# Side-chain preferences at a nanobody interface with enterobactin synthase component D

The starting design is a nanobody that lies along the β-strands of its target, enterobactin synthase component D from Xanthomonas, holding them mainly through CDR2 and CDR3. All structures here are computed rather than measured, and each reported change in binding reflects how a structure prediction model rates that variant's interface.

Target sequence, which may cover one domain of the protein: MQIATGNAREPIWPKTAVGSISHTHRLAMSAVAPADRWRGIGIDLEHLADPDAQAALRARVVNASELALLQTLHDAGDATLDALLTLVFSAKESLFKASFAVVGRYFDFSAEQVTGVNVAAGCLQLRLCESLCPSLPADHLCPVGFGWVDPQTVVTYRVW

Starting nanobody: EVQLVESGGGLVQPGGSLRLSCAASGFTVSDYLMAWFRQAPGKEREGVSGIFISLGITYYADSVKGRFTISSDNAKNTVYLQMNSLRPEDTAVYYCARKKKPNFNGILDPDSYYWGKGTLVTVSS

Structure prediction before any mutation:
């Protein structure tokens, strides 16, 4: 299993475009959109984590309130808990990637709070817990789209 | 009705190039995820590349990234696969496919697609 972390950099996109890339050992994805209509785009592919990586995701990516939300969705039969944790990790990565060119600095997973997941519609809601820049203030709502590429792999994407 | 007509297959030497075309009718290619799959003898059909034009998203199997390019001509309602630096292991029947639902669920699952008839690509010395 591959974790898309570390010091990988976004490519330098032409002025006329916004874009994002992500890959696993099996797939490489790219998203590109016109810069005159879009502020940023983020895309992220994640494979379901093994048990040790799942513990790290739980510890680093979600707080107790978020975990309670995911547990409720799991208990309702919407998805397994490990799938939901992987999804939230991926969604937070996509928001980071979509925002980075405008924000211009790194921010931690705690800057983002998952407030809802609609599994059937393939949409997840993130709320900003702090102001990242004037156009992304605290409490701003950031929808993220998602889909299951296969049973073990999720893609998330955010355009704004 | 959904129709997908592939063309451009043939015999080519290793290191050569081919361009596959998929002429679509019964729907607008820019509204859906369009994909190329391939099936080598004795193997399962596998995803090669896809494009979701309205979202600006493309993807490639790791084995073809950097050598294959997916593209579209929306005016002709046609999707292309440019295949460069071809290798013997690229030998397969290549299928154009349209995702049944316009989302990313099951993009590697053959049951999620409507299928073309396929076009044979043979890479041989």
């Amino acid at each position: 299993m591959q974790i898309a972390t570390g010091n990988a950099r976004e490519p330098i996109w032409p002025k006329t475009a916004v874009g994002s890339i992500s890959h696993t050992h099996r797939l490489a994805m790219s998203a590109v959109a016109p810069a005159d209509r879009w502020r940023g785009i983020g895309i992220d592919l994640e494979h379901l984590a093994d048990p040790d990586a799942q513990a790290a995701l739980r510890a680093r990516v979600v707080n107790a309130s978020e975990l309670a939300l995911l547990q409720t969705l799991h208990d309702a039969g919407d998805a397994t808990l490990d799938a939901l944790l992987t999804l939230v990790f991926s969604a937070k990565e996509s928001l980071f990637k979509a925002s980075f060119a405008v924000v211009g600095r790194y921010f931690d997973f705690s800057a983002e709070q998952v407030t809802g997941v609609n599994v059937a519609a393939g949409c997840l809601q993130l709320r900003l817990c702090e102001s990242l820049c004037p156009s992304l203030p605290a409490d701003h709502l950031c929808p993220v789209g998602f889909g299951w590429v296969d049973p073990q792999t999720v893609v998330t994407y955010r355009v704004w | 009705e959904v129709q997908l007509v592939e063309s451009g297959g043939g015999l080519v030497q290793p290191g050569g190039s081919l361009r596959l075309s998929c002429a679509a009718s019964g729907f607008t290619v820019s509204d859906y995820l369009m994909a190329w799959f391939r099936q080598a003898p004795g193997k399962e059909r596998e995803g090669v590349s896809g494009i979701f034009i309205s979202l600006g998203i493309t993807y490639y199997a790791d084995s073809v990234k950097g050598r294959f390019t997916i593209s579209s001509d929306n005016a002709k309602n046609t999707v292309y696969l440019q295949m460069n630096s071809l290798r013997p292991e690229d030998t397969a029947v290549y299928y154009c496919a349209r995702k049944k639902k316009p989302n990313f669920n099951g993009i590697l699952d053959p049951d999620s697609y409507y299928w073309g008839k396929g076009t044979l690509v043979t890479v041989s010395s």

Residues are numbered sequentially along each chain, not by an antibody scheme. CDR2 and the adjoining framework run beside a target strand, with backbone hydrogen bonds joining binder Gly56, Thr58, Tyr60 and Asp62 to target Val32, Ser30, Ala28 and Arg26, respectively. Binder Leu55, Ile57 and Tyr59 rest on a largely nonpolar surface that includes target Leu27, Met29, Ala31, Ile43 and Tyr157.

In CDR3, binder Phe104 meets target Met29, Val155 and Tyr157. Binder Asn105, Gly106 and Ile107 hydrogen-bond to the target backbone at Trp148 and Val149, while binder Leu108 lies against target Leu27 and Val149. Each step edits the best design so far, called the template, and is compared with it.

Step 1. Thr58 to Pro, in CDR2, ranks far worse. The threonine pairs through its backbone with target Ser30, whereas the proline variant cannot be placed on the target with confidence. Proline has no amide hydrogen to donate and restricts the backbone, so it probably interrupts the strand pairing. The template keeps Thr58.

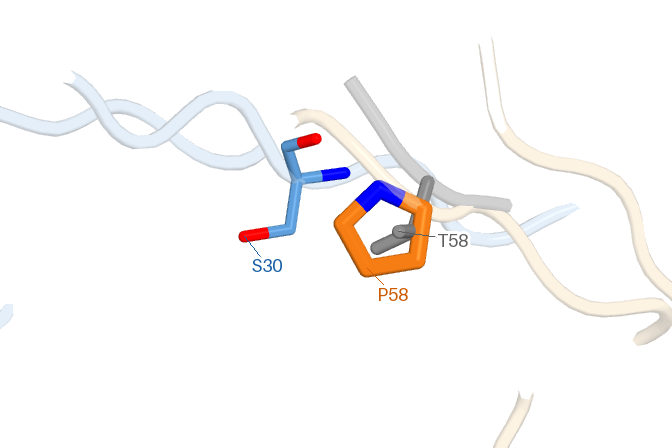
Thr58 to Pro, overlaid on the template's pose near target Ser30, with the old side chain gray, the new one orange and target residues blue, as in all close-ups. Only one of the repeated predictions is pictured each time, with dashes for its possible hydrogen bonds; a bond that most other predictions lack is treated as absent in the text.

Step 2. Asn105 to Glu, in CDR3, leaves predicted binding about the same. Glutamate preserves the hydrogen bond to the backbone of target Trp148 and also leans against that residue, while binder Leu108 loses contact with target Val149. Either polar side chain seems able to serve here, and Asn105 stays.

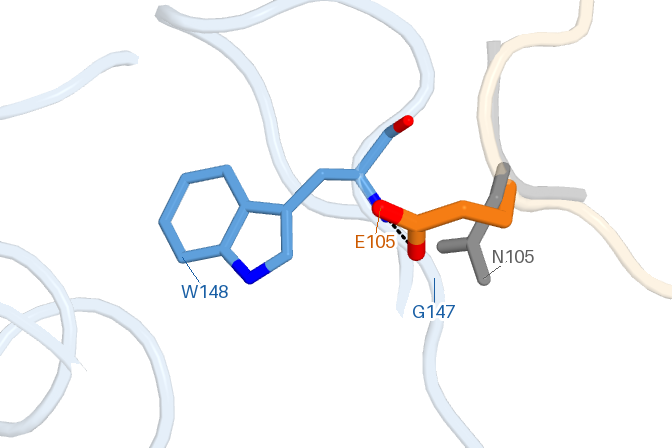
Asn105 to Glu, with target Gly147 and Trp148.

Step 3. Gly106 to Asn, in CDR3, is favored by the calculation. Both residues make the same backbone hydrogen bond with target Trp148, so the contacts do not explain the gain. Asparagine is less flexible than glycine and may help hold the loop in its pairing conformation. This variant becomes the template.

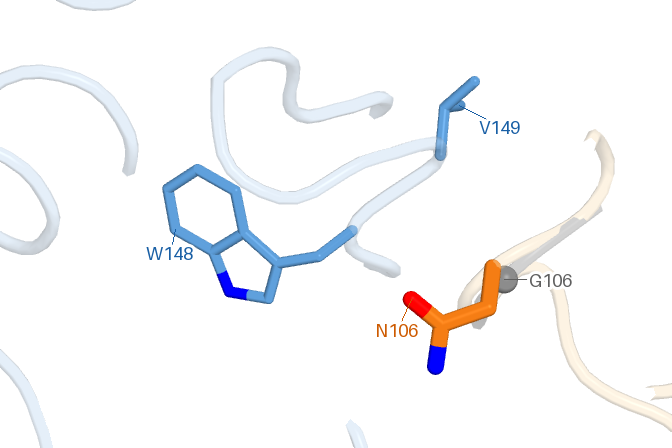
Gly106 to Asn, with target Trp148 and Val149.

Step 4. Asn105 to Val gives a poorer predicted binder. The hydrogen bond to the backbone of target Trp148 disappears, and valine only grazes target Gly147 and Trp148. Since glutamate keeps both the bond and the ranking, the likely shortcoming is that valine has no polar group to offer. Asn105 is retained.

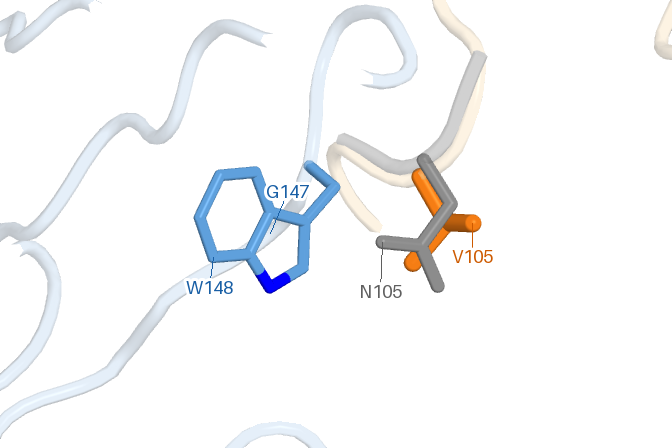
Asn105 to Val, with target Gly147 and Trp148.

Step 5. Tyr59 to Arg, in CDR2, is strongly disfavored by the calculation. The tyrosine covers target Leu27 and Met29, but with arginine the model finds no reliable arrangement of the complex. A flexible, charged side chain is presumably a poor substitute for a ring on this hydrophobic patch. The edit is dropped.

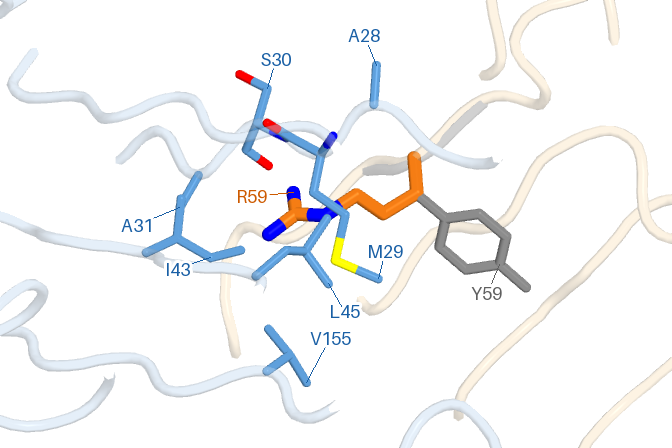
Arg59 in place of Tyr59, overlaid on the template's pose among target residues including Met29, Ala31, Ile43 and Val155.

Step 6. Leu55 to Thr, in CDR2, is predicted to impair binding. Leucine sits against the ring of target Tyr157, while the shorter, more polar threonine only brushes Tyr157 and target Ile41. Binder Thr58 gains a hydrogen bond to target Ser30, which apparently does not make up for the lost nonpolar contact. Leu55 remains.

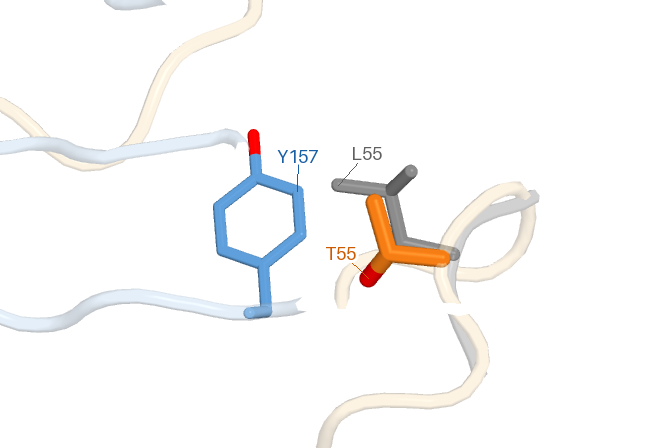
Leu55 to Thr, with target Tyr157.

Step 7. Tyr59 to Phe ranks about level with the template. Phenylalanine covers target Leu27 and Met29 just as tyrosine does. The two differ only by a hydroxyl, which suggests that the ring does the work at this position. With nothing gained, the template keeps Tyr59.

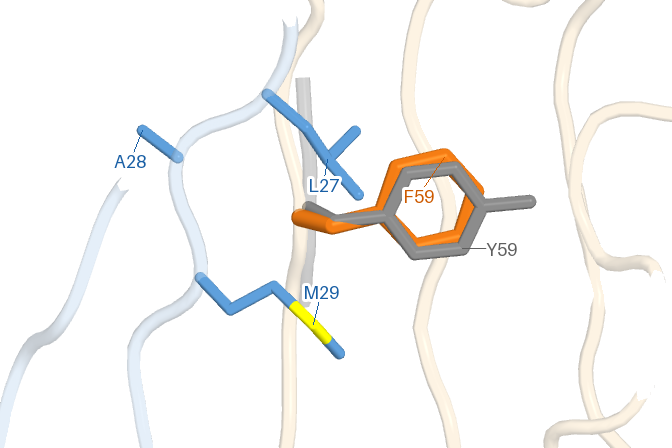
Tyr59 to Phe, with target Leu27, Ala28 and Met29.

Step 8. Ile107 to Tyr, in CDR3, yields a much poorer predicted binder. Isoleucine both pairs with the backbone of target Val149 and nestles against that residue, whereas the placement of the tyrosine variant is too uncertain to assign contacts. The larger ring may not fit where a compact, β-branched side chain does. Ile107 is kept.

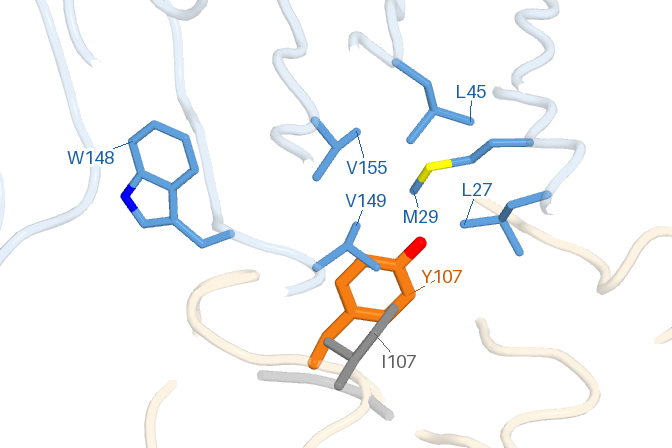
Ile107 to Tyr, with target residues including Leu27, Met29, Trp148 and Val149.

Step 9. Tyr59 to Ile ranks worse. Isoleucine still reaches target Met29 but no longer Leu27, and the ranking falls despite a new hydrogen bond from binder Thr58 to target Ser30. Hydrophobicity alone thus seems insufficient, and the breadth of a ring may be needed to span the patch. The template is unchanged.

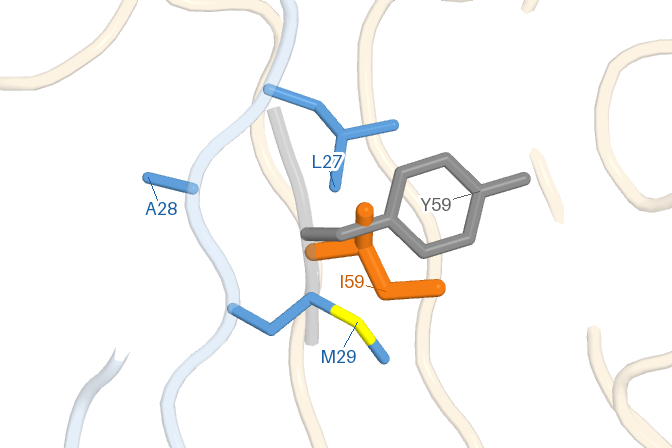
Tyr59 to Ile, with target Leu27, Ala28 and Met29.

Step 10. Ile57 to Thr, in CDR2, is predicted to impair binding severely. Isoleucine fits among target Ala31, Ile43 and Tyr157, but threonine gives up these contacts and lies against target Met29 instead. Binder Phe104 also loses its own contact with Met29. Both residues are β-branched, so the loss probably comes from putting a smaller, polar side chain into a hydrophobic cluster. Ile57 stays.

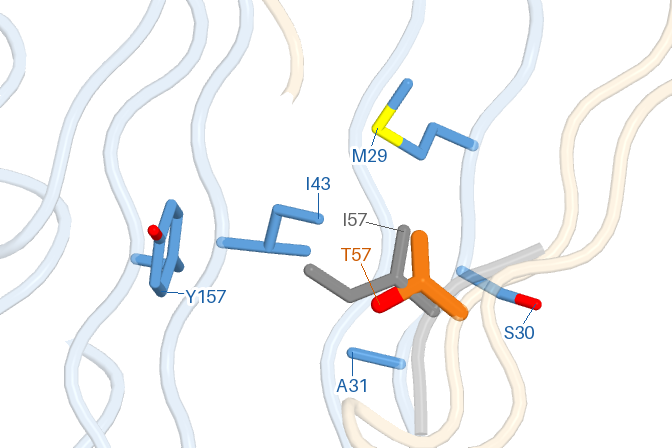
Ile57 to Thr, with target residues including Met29, Ala31, Ile43 and Tyr157.

Step 11. Gly56 to Glu, in CDR2, makes little difference to the ranking. The backbone hydrogen bond with target Val32 gives way to a contact with target Ala33. Elsewhere, binder Thr58 gains a hydrogen bond to target Ser30 and binder Ile57 loses touch with target Ala31. These shifts may roughly cancel, and the edit is not carried forward.

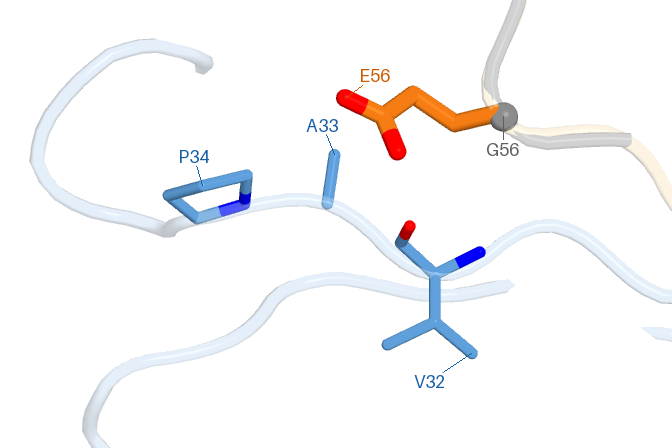
Gly56 to Glu, with target Val32, Ala33 and Pro34.

Step 12. Thr58 to Asp is neither favored nor disfavored by the calculation. Aspartate maintains the backbone pairing with target Ser30 and adds a side-chain hydrogen bond to it, without evident benefit. Read alongside the proline result, this suggests that the backbone matters more here than the side chain. Thr58 is retained.

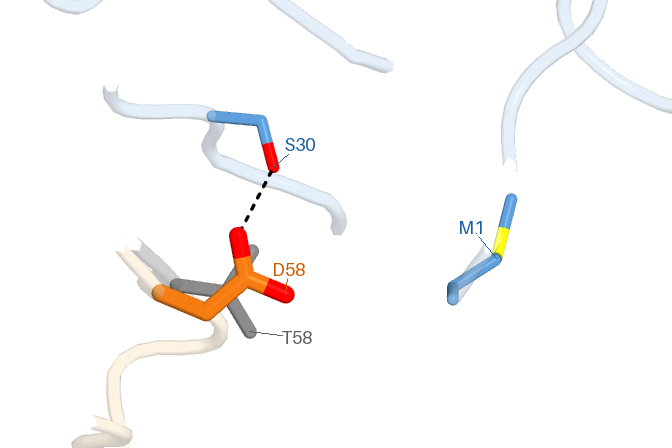
Thr58 to Asp, with target Met1 and Ser30.

Step 13. Leu108 to Met, in CDR3, has no clear effect on predicted binding. In the current template the leucine rests on target Leu27, while methionine makes only glancing contact with Leu27 and target Val149. As the looser fit costs little, this position probably contributes modestly. The template keeps Leu108.

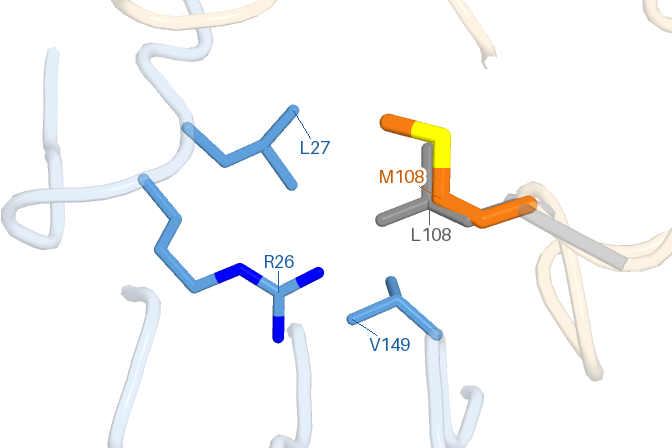
Leu108 to Met, with target Arg26, Leu27 and Val149.

Step 14. Tyr59 to Met ranks far below the template. Like isoleucine, methionine holds target Met29 and loses Leu27, and binder Thr58 again gains a hydrogen bond to target Ser30. The contacts do not explain why the drop is larger than with isoleucine, but the result supports a preference for an aromatic ring. Tyr59 stays.

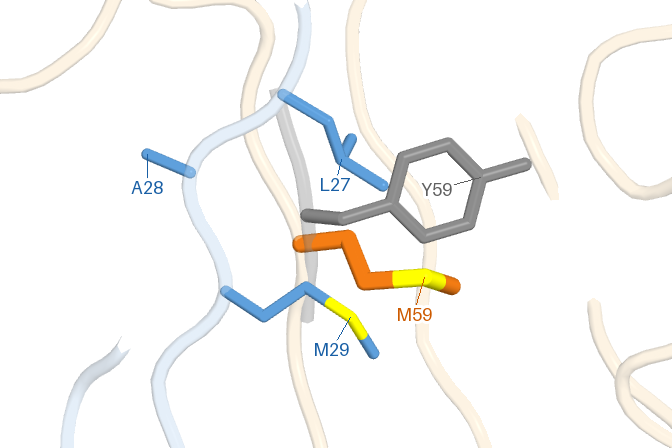
Tyr59 to Met, with target Leu27, Ala28 and Met29.

Step 15. Gly56 to Tyr is predicted to improve binding greatly. The backbone hydrogen bond with target Val32 survives, and the new ring settles against target Val32, Ala33, Pro34, Trp38 and Ile41. The tyrosine also hydrogen-bonds to Trp38. It appears to fill a largely nonpolar pocket between the strands and a loop, which glycine leaves empty and where glutamate meets only Ala33. This variant, carrying Tyr56 and Asn106, becomes the template.

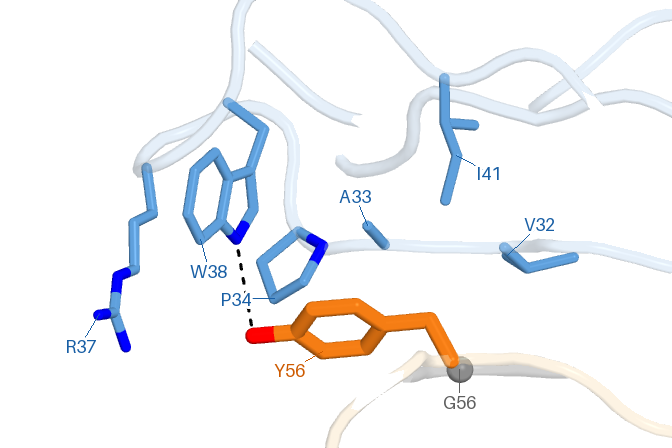
Gly56 to Tyr, with target Val32, Ala33, Pro34, Arg37, Trp38 and Ile41.

Step 16. Tyr56 to Pro is disfavored relative to the new template. Proline touches only target Ala33, losing the rest of the pocket and the hydrogen bonds with target Val32 and Trp38. Binder Thr58 picks up a hydrogen bond to the backbone of target Ser30, but this seems small compensation for the missing aromatic side chain. Tyr56 is kept.

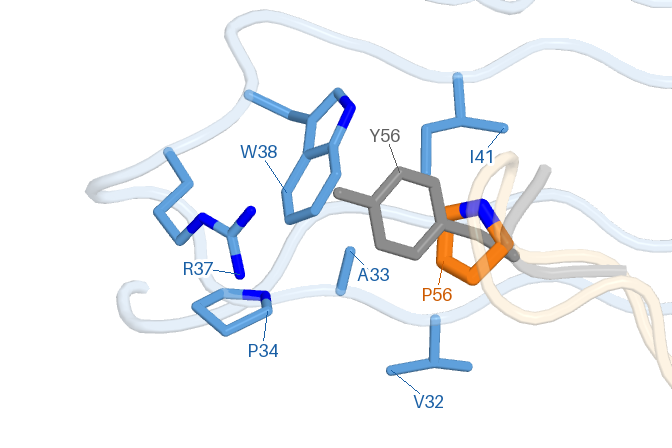
Tyr56 to Pro, with target Val32, Ala33, Pro34, Arg37, Trp38 and Ile41.

Step 17. Ile57 to Arg makes a far poorer predicted binder. In this template isoleucine lies against target Ile43 and Tyr157, and with arginine no dependable binding mode emerges. A long, charged side chain would be costly to bury there. Together with the threonine result, this points to a site that needs a nonpolar residue, and Ile57 remains.

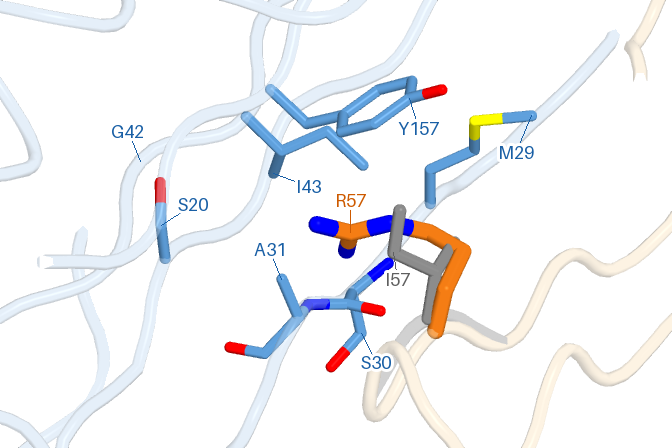
Arg57 in place of Ile57, overlaid on the template's pose among target residues including Met29, Ala31, Ile43 and Tyr157.

The best design overall is the template from step 15, which carries Gly106 to Asn and Gly56 to Tyr. It ranks far better than the starting nanobody, and its interface is predicted with confidence.

Final nanobody: EVQLVESGGGLVQPGGSLRLSCAASGFTVSDYLMAWFRQAPGKEREGVSGIFISLYITYYADSVKGRFTISSDNAKNTVYLQMNSLRPEDTAVYYCARKKKPNFNNILDPDSYYWGKGTLVTVSS

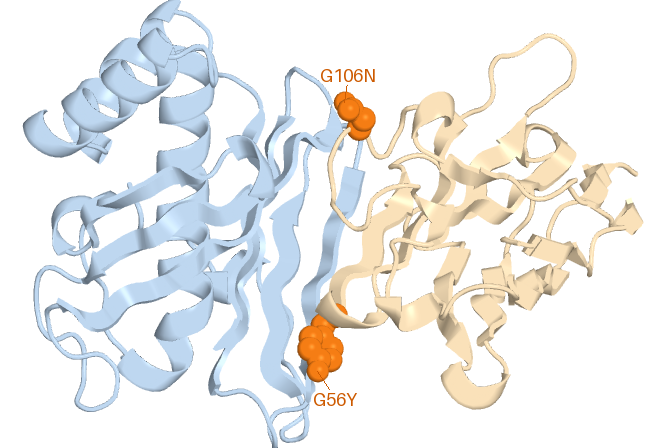
The whole final complex, with the target pale blue, the binder pale orange and the side chains that differ from the start, Tyr56 and Asn106, as orange spheres.

For this target, the predictions favor a binder that pairs its backbone with the strands around target Ser30 and Trp148 and covers the neighboring nonpolar surface with well-fitted side chains. In CDR2, they favor tyrosine at 56 for the pocket by target Trp38, isoleucine at 57 against target Ile43 and Tyr157, and leucine at 55 on Tyr157. Binder position 59 does best with an aromatic ring, tyrosine or phenylalanine, across target Leu27 and Met29, while position 58 accepts threonine or aspartate.

In CDR3, the predictions favor a polar side chain at 105 that can bond to the backbone of target Trp148, asparagine over glycine at 106, and isoleucine over tyrosine at 107. Position 108 tolerates leucine or methionine. Binder Phe104 and the framework contacts are never varied, so their preferences remain open. The calculation argues against proline at 58 or in place of Tyr56, small polar residues at 55 or 57, arginine at 57 or 59, aliphatic replacements for the ring at 59, and valine at 105.